An antibody Fv against a Cyclobacteriaceae response regulator

A tyrosine sits on a short strand of this Cyclobacteriaceae response regulator, with helices and aspartate-rich loops nearby. That patch was the site for an antibody Fv, varied by a script that made each design from the best one so far, called the reference. Nothing here was measured; every structure and outcome is a prediction.

Target sequence: MSKVLLVDDEEDICILLSQILAKEGFETTYVLNLEDARERLSTERYDSAFIDLNLPDGIGSQLIPLIKEKDSDTKVIVISAFDSGLAKASKEGADYLIKKPFSRSIVLSALNDLDLR

Starting Fv: VH: QVQLVQSGAEVKKPGASVKVSCRASGYTFTYLLISWVRQAPGQGLEWMGWIILELGIADYSQKLQGRVTMTTDTSTNTVYMELRTLQSDDTAVYYCARNKQGDNVISLIPQFVVWGQGTTVTVSS VL: DVVMTQSPLSLPVTLGQPASISCRSSQSLDSRISPVQLNWFQQGPGQSPRRLIYKVSRRASGVPDRFSGSGSGTDFTLKISRVEAEDVGVYYCMQSTKRPPTFGGGTKVEIK

Predicted complex (target, then binder):
């Protein structure tokens, strides 16, 4: 079962993403801030991560180098409401960018485009 | 389906710059990753970098970092590739090529789904 | 950077006969998560490249079924089951599994 990390300070978003991904057969873990994301990444390997950039304790793109150093095969999907956040994420090695707002169909498109389903 | 149309051939002297355009025609309200690839006479293909048309952000090959700049004009759905300090070994056909189109989504894995017709740049004294 | 090495460099073929082109990468392109991003392009004389095969074995739209791709790890193959006159040109493999994307040196297919 593929493991997915979700990082977003909006718990409603994490719950929605978890439900969408669970229907597709993914095992999801979600955290609401950078510090908790770093801790999860220190102890577990994930097949993909959905990362929101605006977190209460910093910018989520800081996680991208950490994820890729641990496993360069892990697919990083960055979600942001702002073009500037997407620009930063692309430079740090994100594999896929989603601009908010997103739908279930957009999430499924990301999974298909990255060959995760 | 979005097609790519490039600017015409250029002849330049060593030390000059060249700016090649690549216009995306057709449906234009999508995020579009466009790569630049060049081919010297009788040689293979070399990736130069990519740019996201709608965002104007680019990533360049390490070899060309510092000599190449890519920009966009969203009002005309055009990307530009400028190569500075030209030398004779920059003589090549320059191609743009795009990924599959995305609405609010952008794959950063290059796909080269559609290619432009190419732009010949000749650098000679 | 991943180095892609093609062989042969030149491949003279007889019309209607099979052709096979090899592409080798300097490091494994296998991914534990997703399909290998190994692609094949064809460039006819005086033309732009066009995509033939993506993800090792998937044919791009409009590509005849006489073209097939296979391979894994470091070794990949493009096969043409029956060469036609329109198949002349240079064939390139390209990987985009690892950054940056890199091309093979090309294989020139010509009718003898």
């Amino acid at each position: 079962m593929s493991k997915v990390l979700l990082v977003d300070d909006e718990e409603d978003i994490c719950i929605l993403l978890s439900q969408i991904l669970a229907k597709e057969g993914f095992e999801t873990t979600y955290v609401l801030n950078l510090e908790d994301a770093r801790e999860r990444l220190s102890t577990e390997r994930y097949d993909s991560a959905f990362i929101d950039l605006n977190l209460p304790d910093g910018i989520g793109s800081q996680l991208i180098p950490l994820i890729k150093e641990k496993d360069s095969d892990t697919k990083v999907i960055v979600i942001s409401a702002f073009d500037s956040g997407l620009a930063k994420a692309s430079k740090e090695g994100a594999d896929y960018l989603i601009k908010k707002p997103f739908s279930r169909s957009i999430v499924l498109s990301a999974l298909n485009d990255l060959d995760l389903r | 389906q979005v097609q790519l149309v490039q600017s015409g051939a250029e002849v330049k002297k060593p030390g000059a710059s060249v700016k090649v355009s690549c216009r995306a025609s057709g449906y234009t309200f999508t995020y579009l990753l466009i790569s630049w690839v060049r081919q010297a006479p009788g040689q293979g293909l070399e990736w130069m970098g990519w740019i996201i048309l709608e965002l104007g952000i680019a990533d360049y090959s390490q070899k060309l970092q510092g000599r190449v700049t890519m920009t966009t004009d969203t009002s005309t759905n055009t990307v530009y590739m400028e190569l500075r300090t030209l030398q004779s070994d920059d003589t090549a056909v320059y191609y743009c090529a795009r990924n599959k189109q995305g609405d609010n989504v952008i794959s950063l894995i290059p796909q080269f789904v559609v290619w432009g017709q190419g732009t010949t740049v000749t650098v000679s004294s | 950077d991943v180095v892609m090495t093609q062989s042969p460099l030149s491949l003279p073929v007889t019309l209607g006969q099979p052709a096979s082109i090899s592409c080798r990468s300097s490091q494994s392109l296998d991914s534990r998560i997703s399909p290998v991003q190994l692609n094949w392009f064809q460039q006819g004389p005086g033309q732009s490249p066009r995509r033939l095969i993506y993800k090792v074995s998937r044919r791009a739209s409009g590509v005849p079924d006489r073209f097939s791709g296979s391979g894994s790890g470091t070794d990949f193959t493009l096969k043409i089951s029956r060469v036609e006159a329109e198949d002349v040109g240079v064939y390139y493999c390209m990987q985009s599994t690892k950054r940056p994307p890199t091309f093979g040196g090309g294989t020139k297919v010509e009718i003898k």

Numbering is sequential along each chain. Antibody residues carry VH or VL, and unlabelled residues belong to the target. In the starting model, CDR-H3 ran alongside the strand bearing that tyrosine, Tyr96, making backbone hydrogen bonds to Asp95, Leu97 and Lys99. CDR-H2 rested against the helix around Ala87, while CDR-L1 faced Asp47, Asp71, Asp73 and Asp115.

For the VH Tyr31 to Lys design, predicted binding was about the same as for the reference. The CDR-H1 tyrosine had hydrogen-bonded to Lys99, whereas the lysine found no lasting partner, suggesting that this bond was dispensable. The starting design remained the reference.

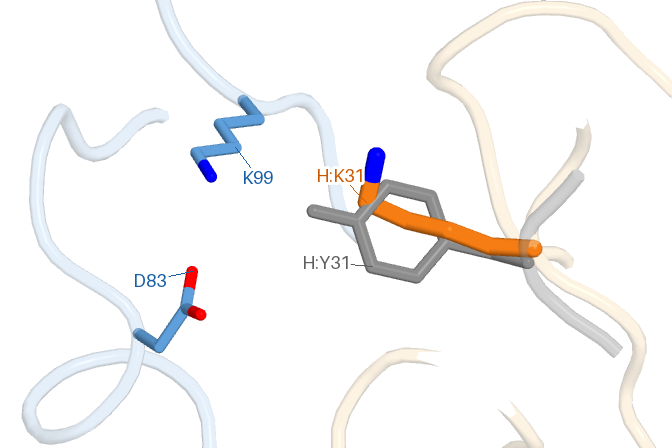
VH Tyr31 to Lys beside Asp83 and Lys99, with the old side chain gray, the new one orange and target residues blue. Only one of the repeated predictions is pictured each time, with dashes for its possible hydrogen bonds; the description keeps to bonds found in a majority of the models.

Combining VH Tyr31 to Phe, VH Ile52 to Asn and VH Ile106 to Phe greatly weakened predicted binding. The substitutions removed the hydroxyl at VH position 31 and altered two side chains near Leu97. The complex could not be modelled reliably, and no single change could be blamed.

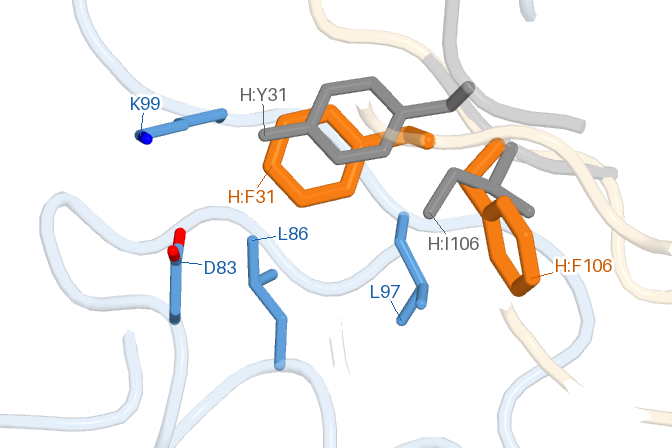
VH Ile106 to Phe and VH Tyr31 to Phe, with Asp83, Leu86, Leu97 and Lys99.

According to the prediction, VH Leu108 to Ala bound far worse than the reference. This CDR-H3 leucine had nestled against Ser90, Ala94, Asp95 and Leu97, and the variant had no dependable placement. Alanine can still make backbone hydrogen bonds, so the likely cause was lost hydrophobic filling between helix and strand.

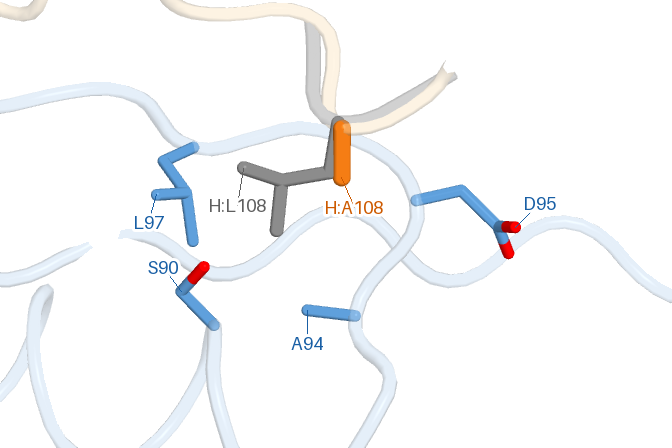
VH Leu108 to Ala, with Ser90, Ala94, Asp95 and Leu97.

I'd call VL Lys98 to Arg neutral for predicted binding. The CDR-L3 lysine had only grazed Ser72 and Asp73, while the arginine formed a salt bridge with Asp73. Such bridges may gain little when water competes for both charges, and this one was not kept.

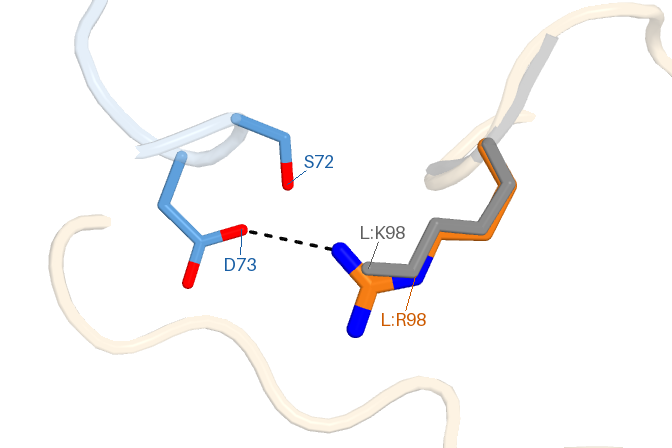
VL Lys98 to Arg near Ser72 and Asp73.

In the next design, VL Ser31 to Thr kept computed binding steady. Both CDR-L1 side chains merely brushed Asp73, so the extra methyl apparently had little to do. The reference was unchanged.

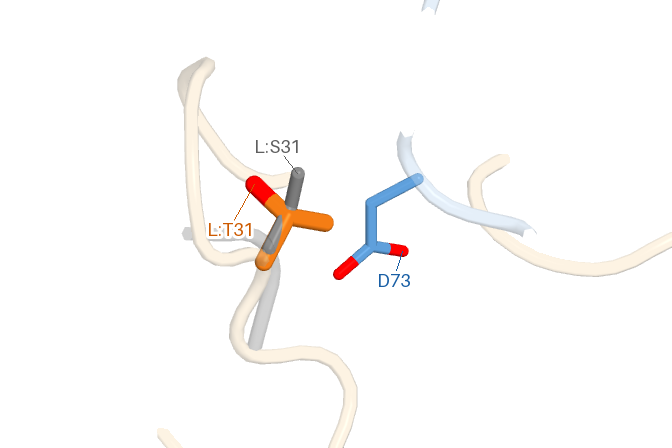
VL Ser31 to Thr beside Asp73.

VL Arg99 to Lys seemed not to matter for modelled binding. The CDR-L3 arginine had leaned on Gly93 and hydrogen-bonded to the Ala94 backbone. Lysine kept the charge but neither contact, which suggested that they contributed little. The arginine stayed.

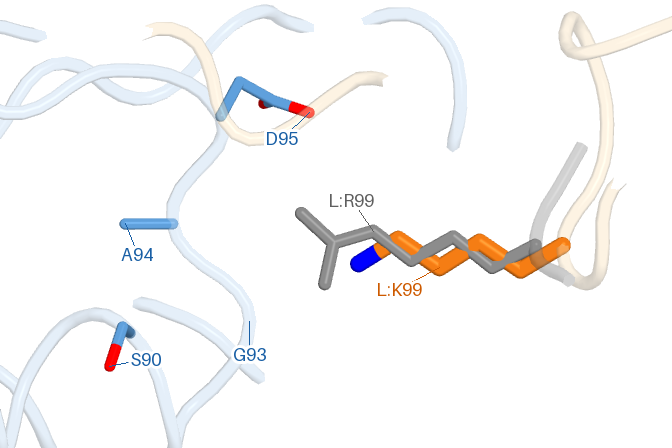
VL Arg99 to Lys, with Ser90, Gly93, Ala94 and Asp95.

For the design with VH Ala58 to Thr, VL Ile33 to Tyr and VL Arg99 to Asn, predicted binding was far worse. The original residues had lain, respectively, near Lys91, against Asp47 and Asp73, and against Gly93. A tyrosine might have crowded the acidic loops, but with three changes and no trustworthy model, that was only a guess.

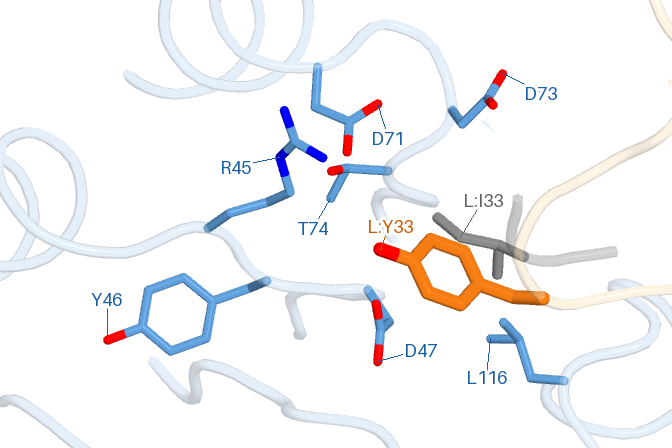
VL Ile33 to Tyr, with Arg45, Asp47, Asp71, Asp73 and Leu116.

Together, VH Leu108 to Ile, VL Arg32 to Leu and VL Ile33 to Tyr sharply weakened predicted binding. The CDR-L1 arginine had formed salt bridges with Asp47 and Asp71, which leucine cannot do. The design also reshaped the side chain next to Leu97 and gave no reliable complex, leaving the causes entangled.

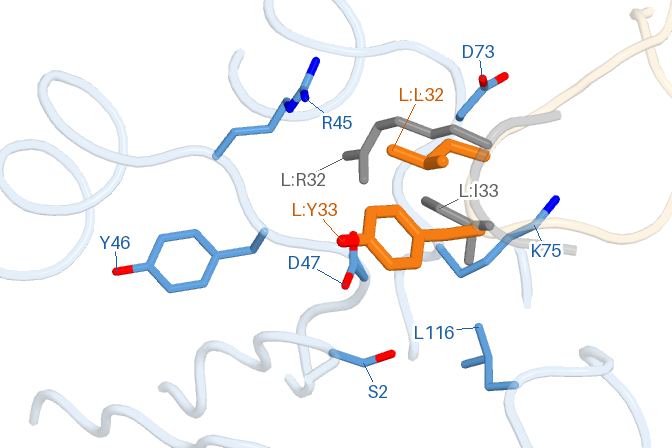
VL Ile33 to Tyr and VL Arg32 to Leu, laid onto the earlier design's pose near Arg45, Asp47 and Asp73.

The design carrying VH Lys100 to Asn, VH Ile106 to Phe and VH Leu108 to Asn was predicted to bind far worse than the reference. It removed the charge that had paired with Asp113, enlarged one side chain beside Leu97 and made another polar. Any of these could have contributed, and the Fv's position was left uncertain.

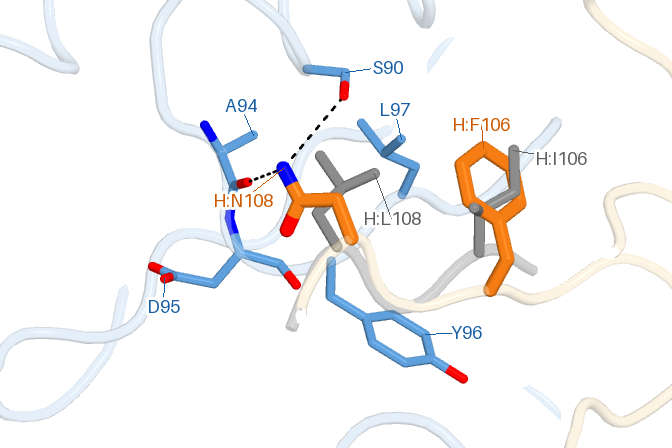
VH Leu108 to Asn and VH Ile106 to Phe, with Ser90, Ala94, Tyr96 and Leu97.

I'd call the combination of VH Asn104 to Leu, VH Ile106 to Pro and VL Asp30 to Tyr a heavy loser for predicted binding. The two VH residues had paired backbone to backbone with Lys99 and Leu97, while VL Asp30 had hardly reached Asp73. Proline lacks an amide hydrogen and could have broken that pairing, though it was not tested alone and no credible pose emerged.

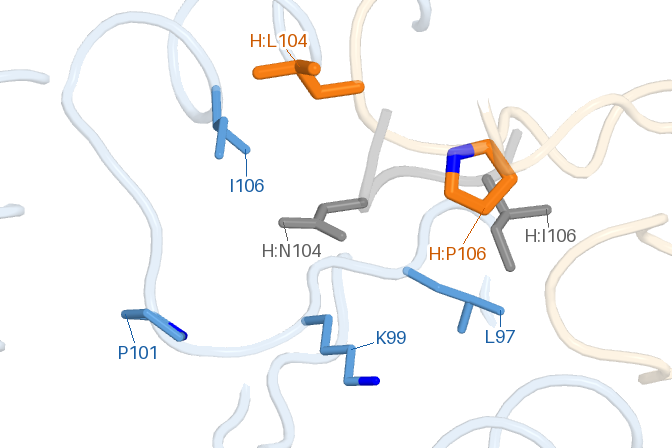
VH Ile106 to Pro and VH Asn104 to Leu, with Leu97 and Lys99.

On its own, VH Ile106 to Phe lowered predicted binding, though less than the combinations containing it. Isoleucine had both hydrogen-bonded to the Leu97 backbone and pressed against that residue. The variant's placement was uncertain, but the ring plausibly fitted less well than a branched aliphatic side chain suited to strands.

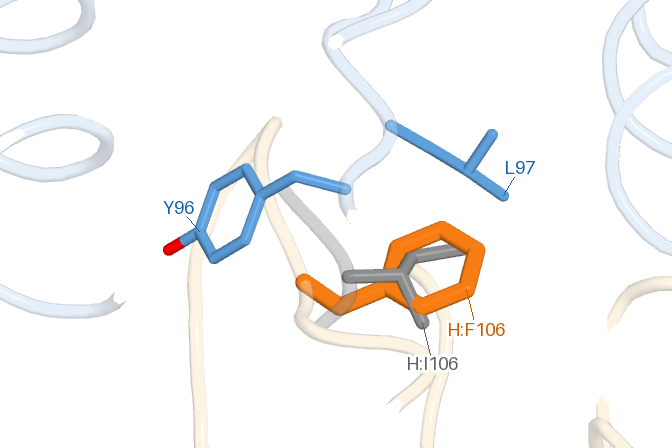
VH Ile106 to Phe beside Tyr96 and Leu97.

VH Ser107 to Asn seemed to help modelled binding greatly. Both residues lay against Tyr96; elsewhere, VH Ile57 gained contact with Lys91 and VH Lys100 lost its salt bridge to Asp113. The larger amide may have sat better against the ring, but the contacts did not explain so large a gain. This design became the reference.

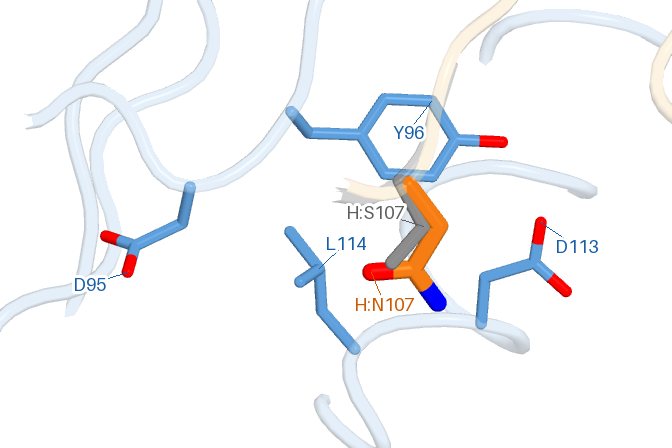
VH Ser107 to Asn, with Asp95, Tyr96, Asp113 and Leu114.

For VL Ile33 to Val, the interface was predicted to bind better. Valine kept the contacts with Asp47 and Asp73 and added Lys75 and Leu116. Being one carbon smaller perhaps let it settle closer to the target. The new reference carried both VH Asn107 and VL Val33.

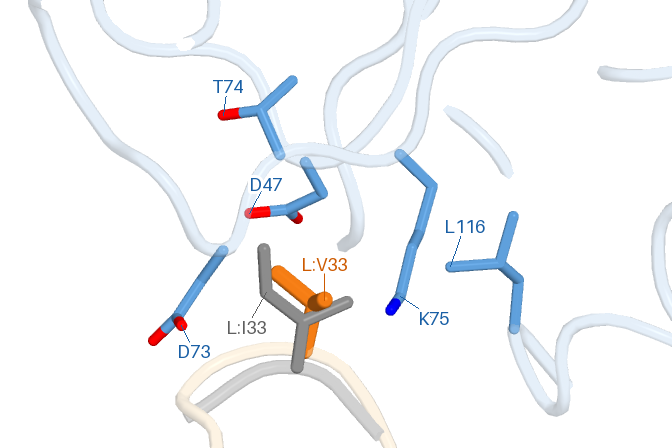
VL Ile33 to Val, with Asp47, Asp73, Lys75 and Leu116.

The computed consequence of VL Val33 to Arg was much weaker binding. Of the valine's partners, arginine retained only Asp47, and the neighbouring VL Arg32 lost its hold on Asp73. Despite the nearby aspartates, a long, charged side chain apparently suited this spot beside Lys75 and Leu116 poorly.

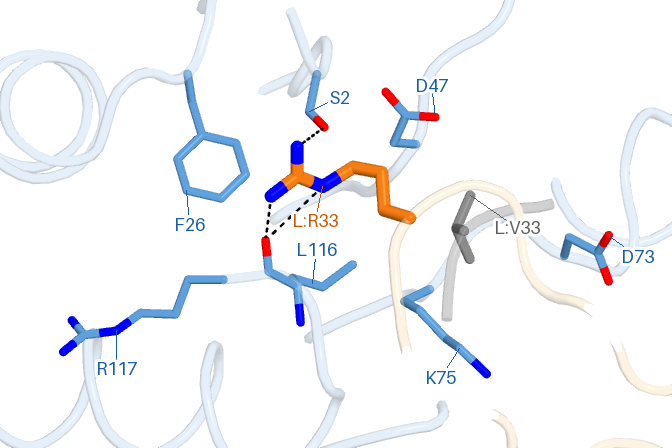
VL Val33 to Arg, with Asp47, Asp73, Lys75 and Leu116.

According to the prediction, VH Val105 to Pro bound far worse than the reference. Valine had touched Tyr96 and Ile98; proline kept Tyr96 but traded Ile98 for the target's Ile106, Ser109 and Ala110. VH Tyr31 and VH Leu55 also lost Asp83. The rigid ring may have shifted CDR-H3 and the loops around it, at a cost the new contacts did not repay.

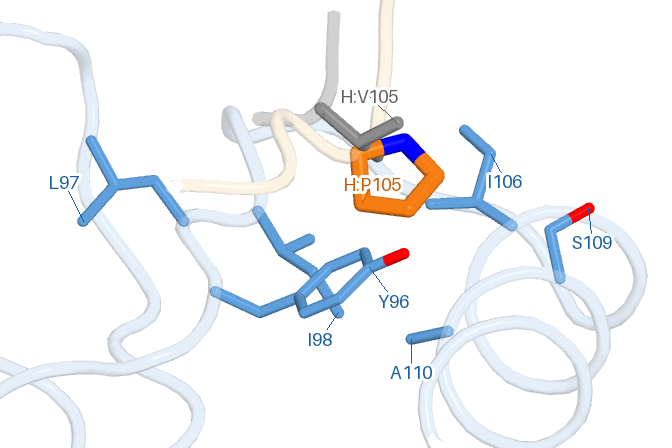
VH Val105 to Pro, with the target's Tyr96, Ile98, Ile106, Ser109 and Ala110.

I'd call VL Arg32 to Tyr a major loser for predicted binding. Arginine had bridged Asp47 and Asp71 and hydrogen-bonded to Tyr46, Asp73 and Thr74, whereas tyrosine only rested on Arg45. That polar network evidently outweighed any repulsion between the two arginines.

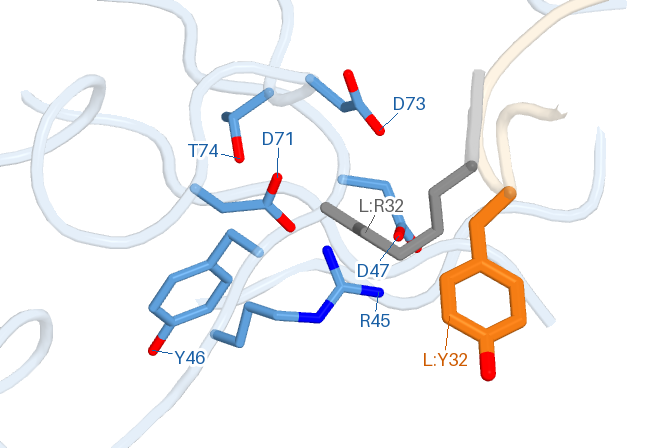
VL Arg32 to Tyr, with Arg45, Tyr46, Asp47, Asp71, Asp73 and Thr74.

Here VH Pro110 to Leu, VL Val36 to Ala and VL Gln37 to Glu together raised predicted binding. None of the new residues made a persistent target contact, and the VL Gln37 hydrogen bond to Asp115 disappeared. Elsewhere, VH Trp50 reached Ser90 and VH Leu55 reached Ala87. An indirect adjustment of the loops was possible, but no one substitution could be credited. All three were kept.

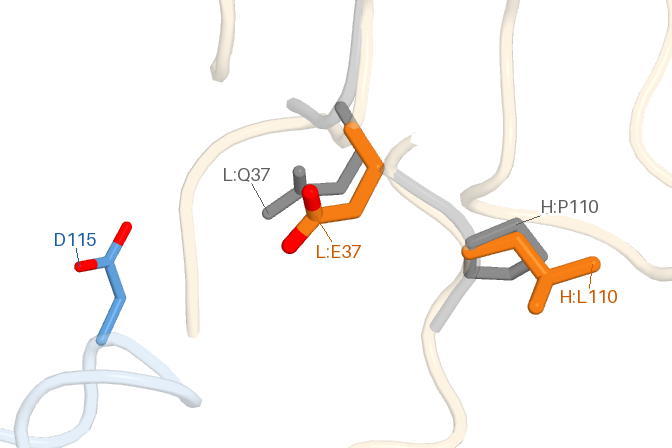
VL Gln37 to Glu and VH Pro110 to Leu, with Asp115.

That design was the best overall, with a confidently modelled interface and far better predicted binding than the start. It carried VH Asn107, VH Leu110, VL Val33, VL Ala36 and VL Glu37.

Final Fv: VH: QVQLVQSGAEVKKPGASVKVSCRASGYTFTYLLISWVRQAPGQGLEWMGWIILELGIADYSQKLQGRVTMTTDTSTNTVYMELRTLQSDDTAVYYCARNKQGDNVINLILQFVVWGQGTTVTVSS VL: DVVMTQSPLSLPVTLGQPASISCRSSQSLDSRVSPAELNWFQQGPGQSPRRLIYKVSRRASGVPDRFSGSGSGTDFTLKISRVEAEDVGVYYCMQSTKRPPTFGGGTKVEIK

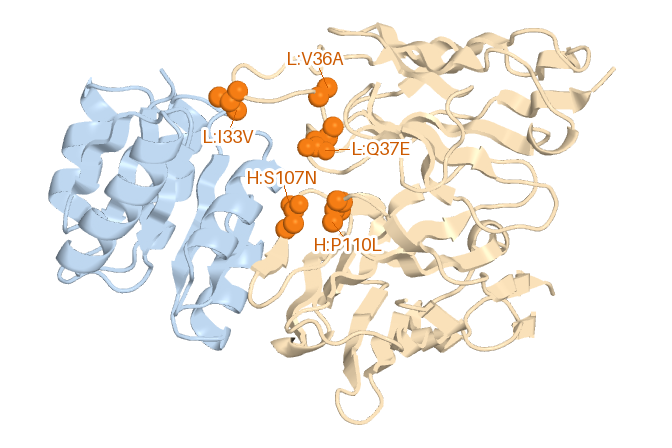
The final complex, with the target pale blue, the Fv pale orange and side chains that differ from the start as orange spheres.

For this target, the predictions favor a CDR-H3 that pairs with the backbone from Asp95 to Lys99. Along it, they favor valine at VH 105 and asparagine at VH 107 against Tyr96, isoleucine at VH 106 against Leu97, and leucine at VH 108 between strand and helix. At the acidic loops, they favor arginine at VL 32 for Asp47 and Asp71, followed by a small nonpolar valine at VL 33 near Lys75 and Leu116. VH 31 and VL 31, 98 and 99 each tolerated the single substitution tried there.

The predictions argue against proline in the pairing stretch, an aromatic ring at VH 106 or VL 32, a trimmed side chain at VH 108, and a long, charged one at VL 33. Positive charge was favored where it joined a close network of partners, and simply adding it near an aspartate brought no predicted gain.